# Substitutions in a nanobody against a Campylobacter DUF6984 protein

A tryptophan, the largest of the aromatic residues, marks the site on this target, a DUF6984 family protein from Campylobacter. It shares the strands of the site with a tyrosine and several acidic residues, and a phenylalanine sits in a nearby loop. The binder is a 112-residue nanobody.

Target sequence, possibly one domain of the protein: MRKIRPITTDELRLLNQILKNVYQLRKDRFFYVYEVVTLNDGGMGSFCFYYNNGVDPGKLEDKVYAIGEIEFFDIDNVGCLATLYAYNDNRVAELDIWKYDFSQLKQIPKYF

Starting nanobody: EVQLVESGGGLVQAGGSLRLSCVASGITLIGNRLAWYRQPPGNERDWVATIKDGGTNYADSVKGRFTVSRDNAKNTLYLQMNSLEPEDTATYYCWDREYYIWGQGTLVTVSS

Co-folded model of the target and the binder:
Amino acid sequence: MRKIRPITTDELRLLNQILKNVYQLRKDRFFYVYEVVTLNDGGMGSFCFYYNNGVDPGKLEDKVYAIGEIEFFDIDNVGCLATLYAYNDNRVAELDIWKYDFSQLKQIPKYF
Amino acid sequence: EVQLVESGGGLVQAGGSLRLSCVASGITLIGNRLAWYRQPPGNERDWVATIKDGGTNYADSVKGRFTVSRDNAKNTLYLQMNSLEPEDTATYYCWDREYYIWGQGTLVTVSS
């Protein structure tokens, strides 16, 4: 069973940078919590948000929609794409990180 | 309706081979990041392999034994599993990252 943990400062910075871009294009408000679960994606750093009011992360029937994305470079100069997903009620569901060579993520950038 | 359907699982002796298929309907797999995951009995879902275009990556535990591939004409993702071990016993799931959709899974049991 994957462990529920606090979102890290680095992860929160990435989330907020994506949301900043989202709010330039949309008037909707998106909501999130500070508890997350790391997704096993080969170490690329993806995680989902844990809502303890009966929402089970990873339920196959829950639909999520991409709401925004940002590209960045890892410290080994490999490109990454971070995509933010939300449920139809605007709760943030998951932040996916795809490192383009599929290697493990080394560091989320301190500055965007 | 959008769905992914896995098939090809079954009971096989250690050292044997199986090929799993994942057929998509309602969406195209072309250009998508696709993955195989597996869930051993009583355990968490573990990443197995990822493919996007010609790029692939594998979990260390399956490197050299498993091969992920795609047939765009058939809209199908494959997992060729060779030299199977009892530790490979799991339900295998295909996953399309772009549409954030999972299949229902196919059970592989490897007997000693």

Residues are numbered sequentially along each chain, not by an antibody scheme. All structures and binding effects here come from calculation rather than experiment. Each variant is built on the current lead, initially the starting nanobody, and compared with it.

## 1. Positions 33, 55 and 97

The first variant combines R to K at position 33 (CDR1), G to L at position 55 (CDR2) and R to G at position 97 (CDR3). Binder R33 forms a salt bridge with target D96 and lies against W98, while G55 only grazes target F102. Binder R97 pairs with target E94 and D96, rests on Y85 and hydrogen-bonds to it through the backbone.

The combination is predicted to weaken binding greatly, and no reliable pose emerges. Losing both arginines beside the acidic residues may be responsible, but the substitutions cannot be separated.

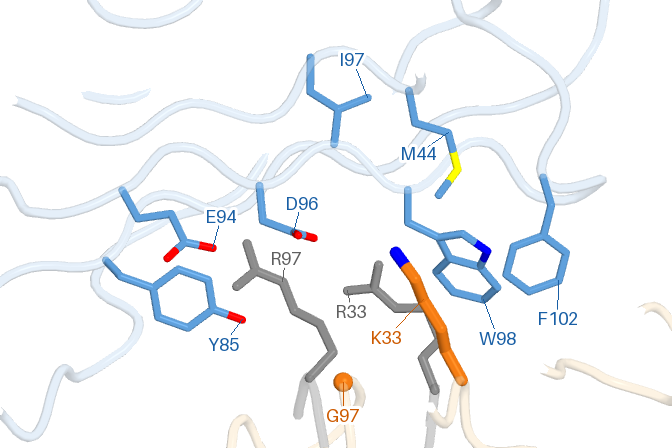
R to K at position 33 and R to G at position 97 near target Y85, E94, D96 and W98, with old side chains gray, new ones orange and target residues blue. In every panel, a dashed line is a polar contact in that particular model; some don't hold up in repeat predictions, and the text doesn't count them.

## 2. Positions 33, 52 and 97

R to L at position 33 and R to L at position 97 accompany K to S at position 52, a CDR2 lysine that lies against target W98. The variant comes out far behind in the prediction, without a dependable placement. It removes three positive charges near an acidic surface, a plausible collective cause.

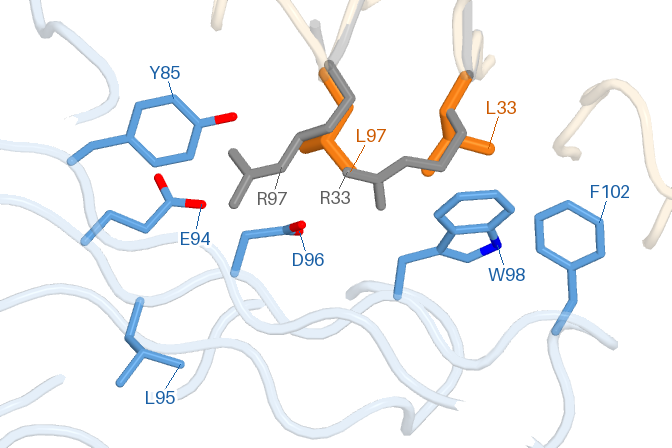
R to L at positions 33 and 97, overlaid on the earlier design's pose, near target Y85, E94, D96 and W98.

## 3. Position 33

R to P at position 33 replaces only the arginine that spans target D96 and W98. The predicted effect is negative, and the pose is uncertain. Proline offers neither charge nor reach, and it may also constrain CDR1.

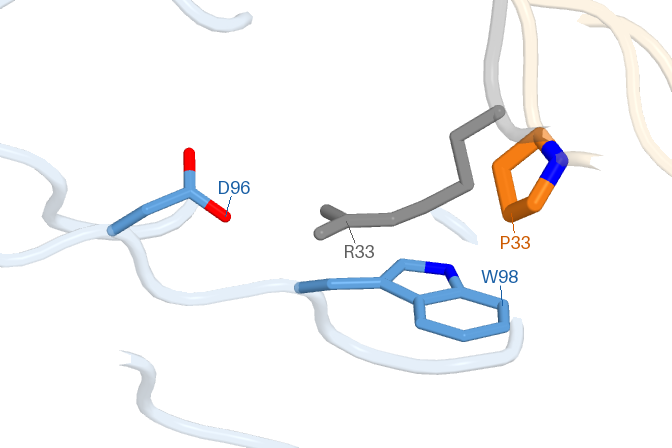
R to P at position 33 beside target D96 and W98.

## 4. Position 97

R to T at position 97 replaces the arginine contacting target Y85, E94 and D96. This variant underperforms badly in silico and yields no trustworthy complex. Short, branched threonine may be unable to reach across to the target's strands.

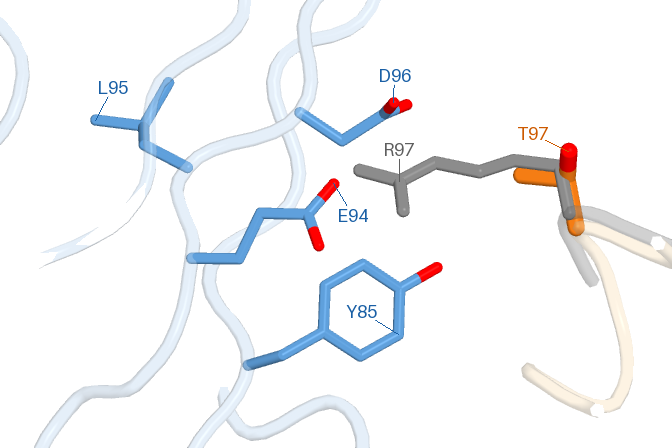
R to T at position 97 near target Y85, E94 and D96.

## 5. Position 55

G to L at position 55 adds a side chain where the binder only brushes target F102. The substitution is predicted to strengthen binding, and the variant becomes the current lead. L55 now lies against F102, although binder Y37 loses its hydrogen bond to the backbone of target N40. Covering the aromatic ring with a nonpolar group probably outweighs that loss.

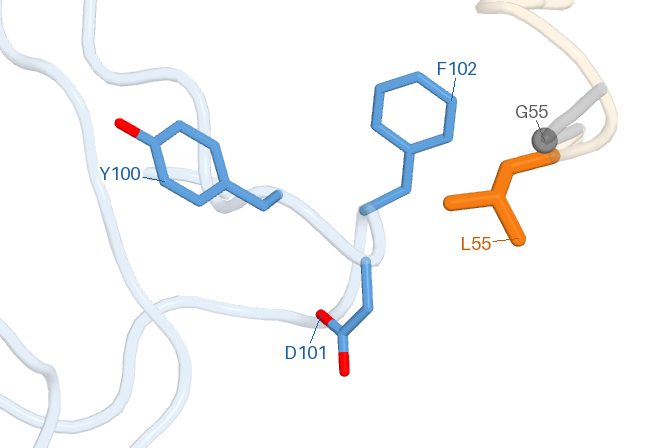
G to L at position 55 near target Y100, D101 and F102.

## 6. Position 57

N to I at position 57 changes another CDR2 residue that rests on target F102. It is predicted to be harmless but brings no gain, so the lead stays. I57 makes the same contact, and binder R97 regains a backbone hydrogen bond to target Y85 that the lead lacks. Extra hydrophobicity here seems to add little.

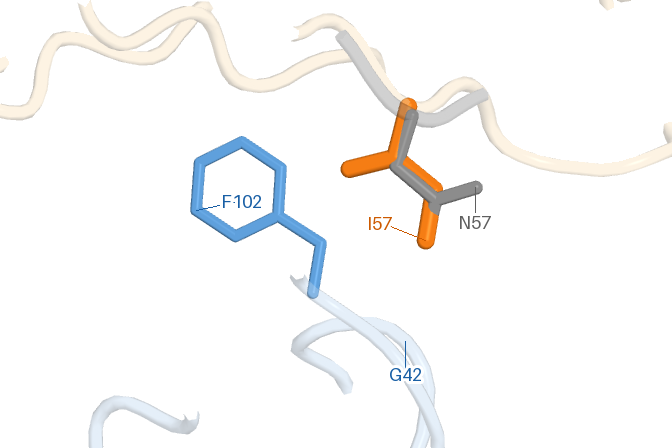
N to I at position 57 near target G42 and F102.

## 7. Position 33

R to K at position 33 is tested alone. In the current lead, this arginine pairs with target D96 and lies against both W98 and F102.

The variant comes out behind in the prediction. K33 keeps the aromatic contacts but loses the salt bridge. New contacts from binder R45 and Y93 to target L60, and from binder R97 to the backbone of L81, do not compensate. Arginine's longer reach and broad guanidinium group appear to suit D96 better.

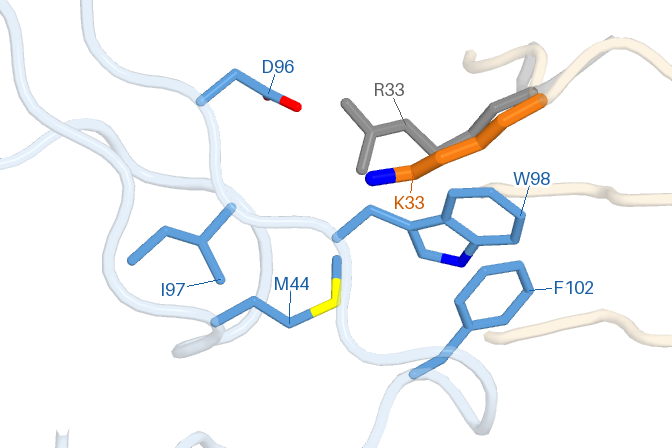
R to K at position 33 near target D96, W98 and F102.

## 8. Position 33

R to Q at position 33 puts a neutral amide in place of the arginine contacting target D96, W98 and F102. The predicted effect is strongly negative, with no reliable pose. Glutamine cannot form a salt bridge, which again points to the pairing with D96.

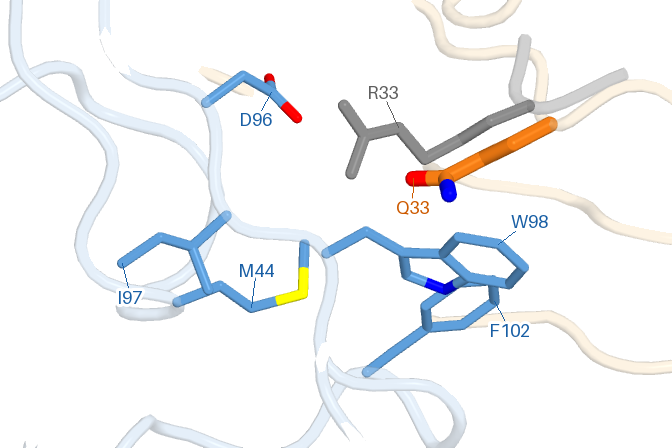
R to Q at position 33 near target D96, W98 and F102.

## 9. Position 97

R to K at position 97 changes a residue that, in this lead, rests on target Y85 and D96 and forms a salt bridge with the latter. The variant comes out level in the prediction and is not kept. K97 preserves these contacts and also pairs with target E94, while binder Y37 recovers its bond to the N40 backbone. Lysine seems long enough to substitute, though the added contacts give no advantage.

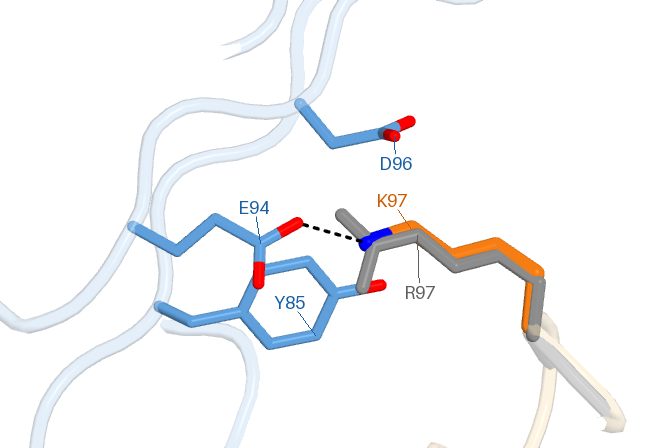
R to K at position 97 near target Y85, E94 and D96.

## 10. Positions 50, 52 and 100

This variant carries T to Y at position 50, K to I at position 52 and Y to W at position 100. In CDR2, T50 touches target F102, and K52 touches both W98 and F102. The binder's Y100, in CDR3, lies against target V64 and Y85 and hydrogen-bonds to E94.

Together they are predicted to be very harmful, and the binder finds no settled position. The larger rings may crowd the interface, or isoleucine may fit poorly; no variant isolates any of them.

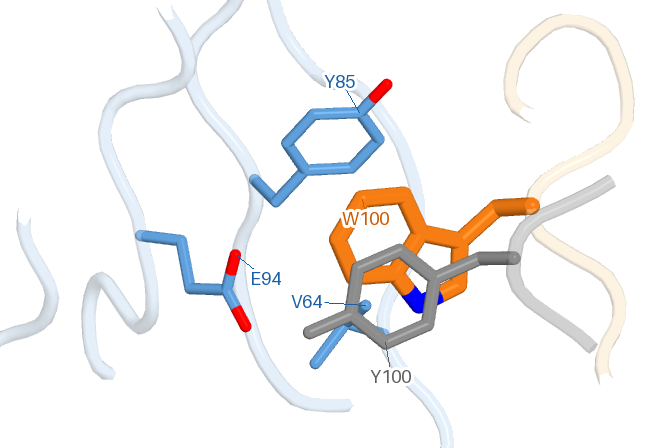
Y to W at position 100 near target V64, Y85 and E94.

## 11. Position 100

Y to H at position 100 places a smaller ring where the binder's tyrosine meets target V64, Y85 and E94. The variant outperforms the current lead in silico and replaces it, carrying L55 along.

H100 retains the packing and the hydrogen bond to E94, and it now lies against E94 as well. Binder Y37 again bonds to the backbone of target N40. A compact, polar ring probably fits more closely beside the carboxylate.

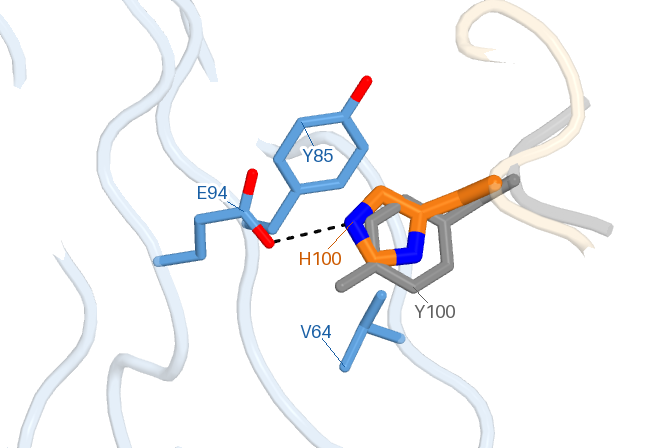
Y to H at position 100 near target V64, Y85 and E94.

## 12. Positions 52, 55 and 97

K to T at position 52, L to V at position 55 and R to K at position 97 enter together. Binder K52 contacts target W98 and F102, and L55 contacts F102. R97 now hydrogen-bonds to target T83 and pairs with D96.

The set is predicted to weaken binding sharply and gives no credible pose. Since K97 is tolerated in the previous lead, the shortened CDR2 side chains are the likelier cause, though this remains untested.

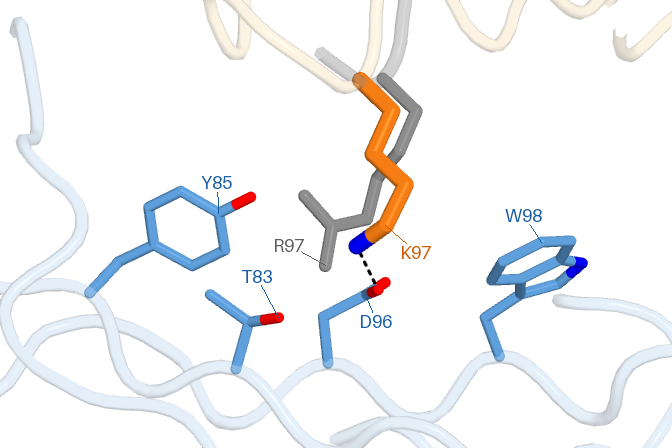
R to K at position 97 near target T83, Y85, D96 and W98.

## 13. Positions 51, 57 and 97

Here I to V at position 51 and N to Y at position 57 join R to K at position 97. Binder I51 scarcely meets target F102, whereas N57 rests on it and hydrogen-bonds to its backbone. R97 contacts target T83 and D96.

The variant falls far behind in the prediction, and its placement is unresolved. Tyrosine may be too bulky beside F102, but the other substitutions could contribute.

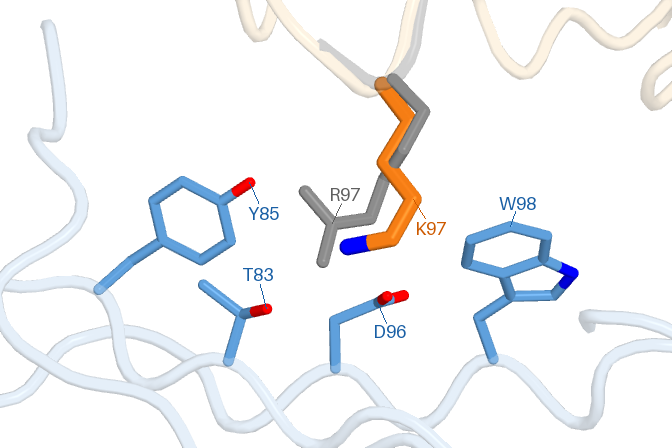
R to K at position 97, overlaid on the earlier design's pose, near target T83, Y85, D96 and W98.

## 14. Position 52

K to R at position 52 keeps the charge of the lysine lying against target W98 and F102. The substitution is predicted to be harmful. R52 touches the same rings, so the contacts do not explain the result.

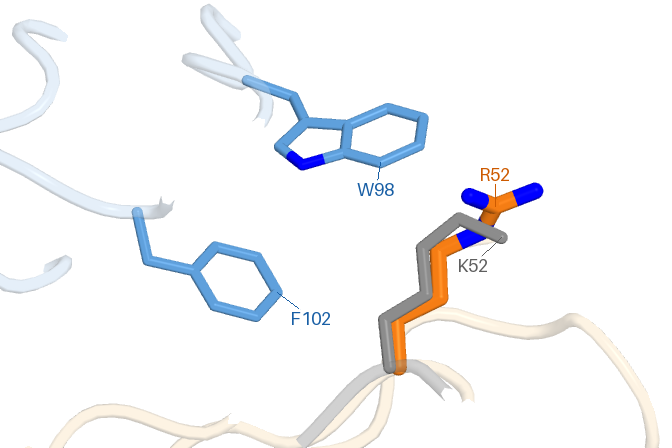
K to R at position 52 beside target W98 and F102.

## 15. Position 33

R to Q at position 33 is repeated in the lead containing H100, where the arginine still contacts target D96, W98 and F102. The variant underperforms in silico.

This time a pose is available, and Q33 keeps the aromatic contacts without the salt bridge. Binder R97 gains contacts with target W98 and the L81 backbone, while binder Y37 loses its bond to N40. As with lysine, packing alone appears insufficient at position 33.

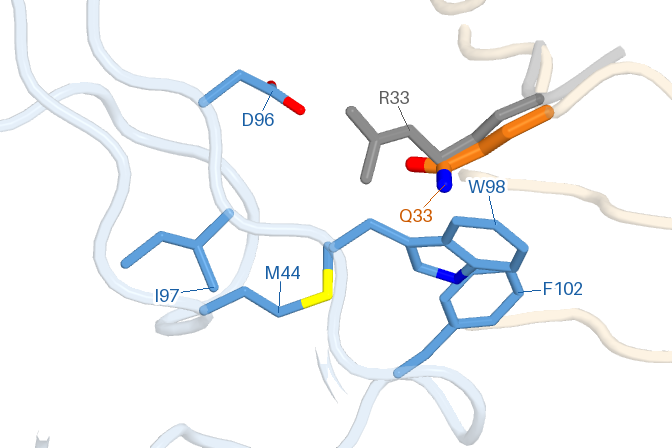
R to Q at position 33 near target D96, W98 and F102.

## 16. Positions 32, 57 and 97

The substitutions are N to T at position 32, N to G at position 57 and R to H at position 97. Binder N32, in CDR1, has no persistent target contact. N57 touches target F102 and bonds to its backbone, and R97 bonds to target T83 and pairs with D96.

The predicted effect is strongly positive, and all three pass into the current lead. T32 still makes no lasting contact, and G57 only skims F102. H97 gives up the salt bridge but hydrogen-bonds to T83 and, through its backbone, to Y85.

The framework contacts also shift. Binder D46 hydrogen-bonds to target N40, while W47 forms a backbone-to-backbone bond with N40 and gains contact with M44. Binder R33 leaves target F102, and Y37 and E44 lose their bonds to the backbones of target N40 and M1, respectively. The nanobody may be settling into a better overall fit, but no single substitution can be credited.

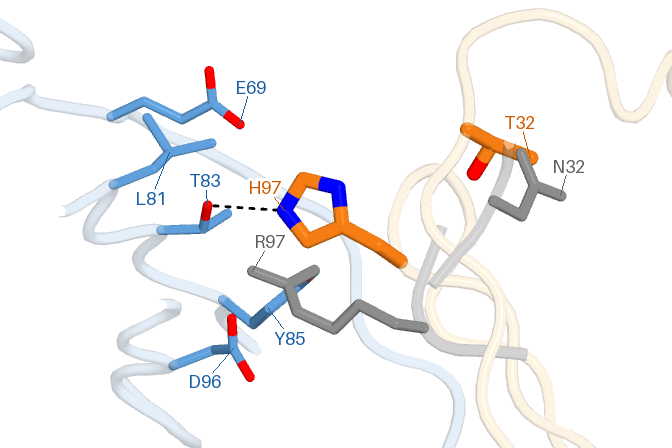
R to H at position 97 and N to T at position 32, shown with target L81, T83, Y85 and D96.

## 17. Position 99

Y to H at position 99 alters a CDR3 residue with only marginal contact to target V64. It is predicted to weaken binding substantially. H99 has no stable target contact. Elsewhere, binder W47 loses target M44 and F102, and L55 loses W98, although E44 regains its bond to the M1 backbone. The tyrosine may support the binder's shape and thereby its more distant contacts.

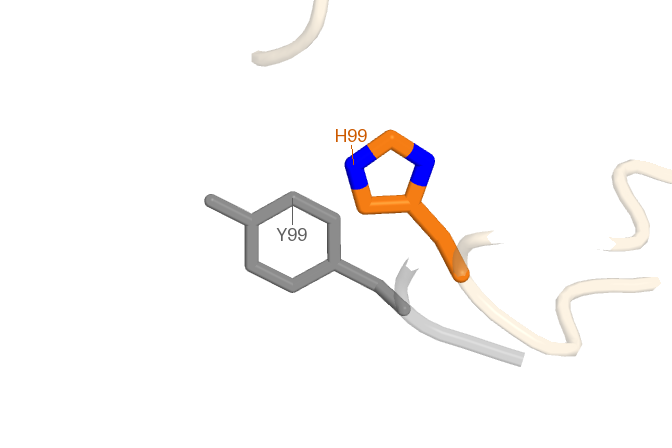
Y to H at position 99, with no target residue near enough to draw.

## 18. Position 30

I to D at position 30 introduces a charge at a CDR1 residue with no sustained target contact. The predicted effect is neutral, and the substitution is not retained. D30 also stays clear of the target, which probably explains the tolerance.

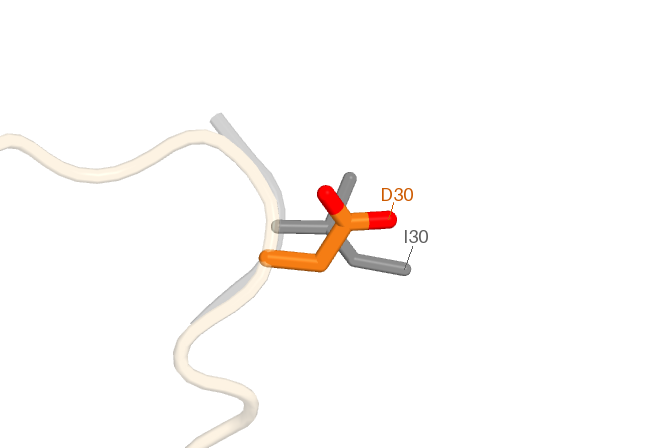
I to D at position 30, with no target residue near enough to draw.

## The resulting design and what the target favors

The best design is variant 16, which comes out far ahead of the starting nanobody in the prediction and has a confidently modelled interface. It carries N to T at position 32, G to L at position 55, N to G at position 57, R to H at position 97 and Y to H at position 100.

Final nanobody: EVQLVESGGGLVQAGGSLRLSCVASGITLIGTRLAWYRQPPGNERDWVATIKDGLTGYADSVKGRFTVSRDNAKNTLYLQMNSLEPEDTATYYCWDHEYHIWGQGTLVTVSS

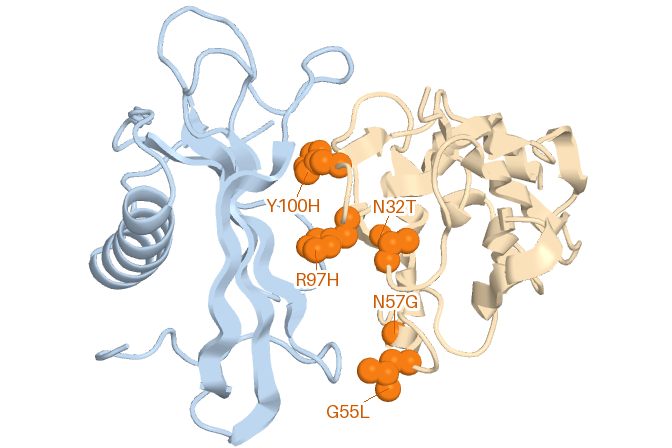
The whole final complex, with the target pale blue, the binder pale orange and side chains that differ from the start as orange spheres.

The predictions favor arginine at binder position 33, pairing with target D96 while lying against W98. In CDR2, they favor leucine at position 55 over target W98 and F102, with K52 on W98 and T50 on F102. In CDR3, they favor a compact hydrogen-bonding ring at position 100, against target V64, Y85 and E94.

Binder position 97 appears to need a polar side chain with enough reach, but not necessarily a salt bridge. Histidine bonded to target T83 is favored there, though only as tested with T32 and G57. The framework completes the modelled interface, with binder D46 and W47 at the target's N40 loop and E44 at R2.

The predictions argue against replacing binder R33, even with lysine, and against arginine at position 52, threonine at 97 or histidine at 99. They also disfavor the tested combinations that shorten K52 or put tyrosine at position 50 or 57, although the individual causes remain unresolved.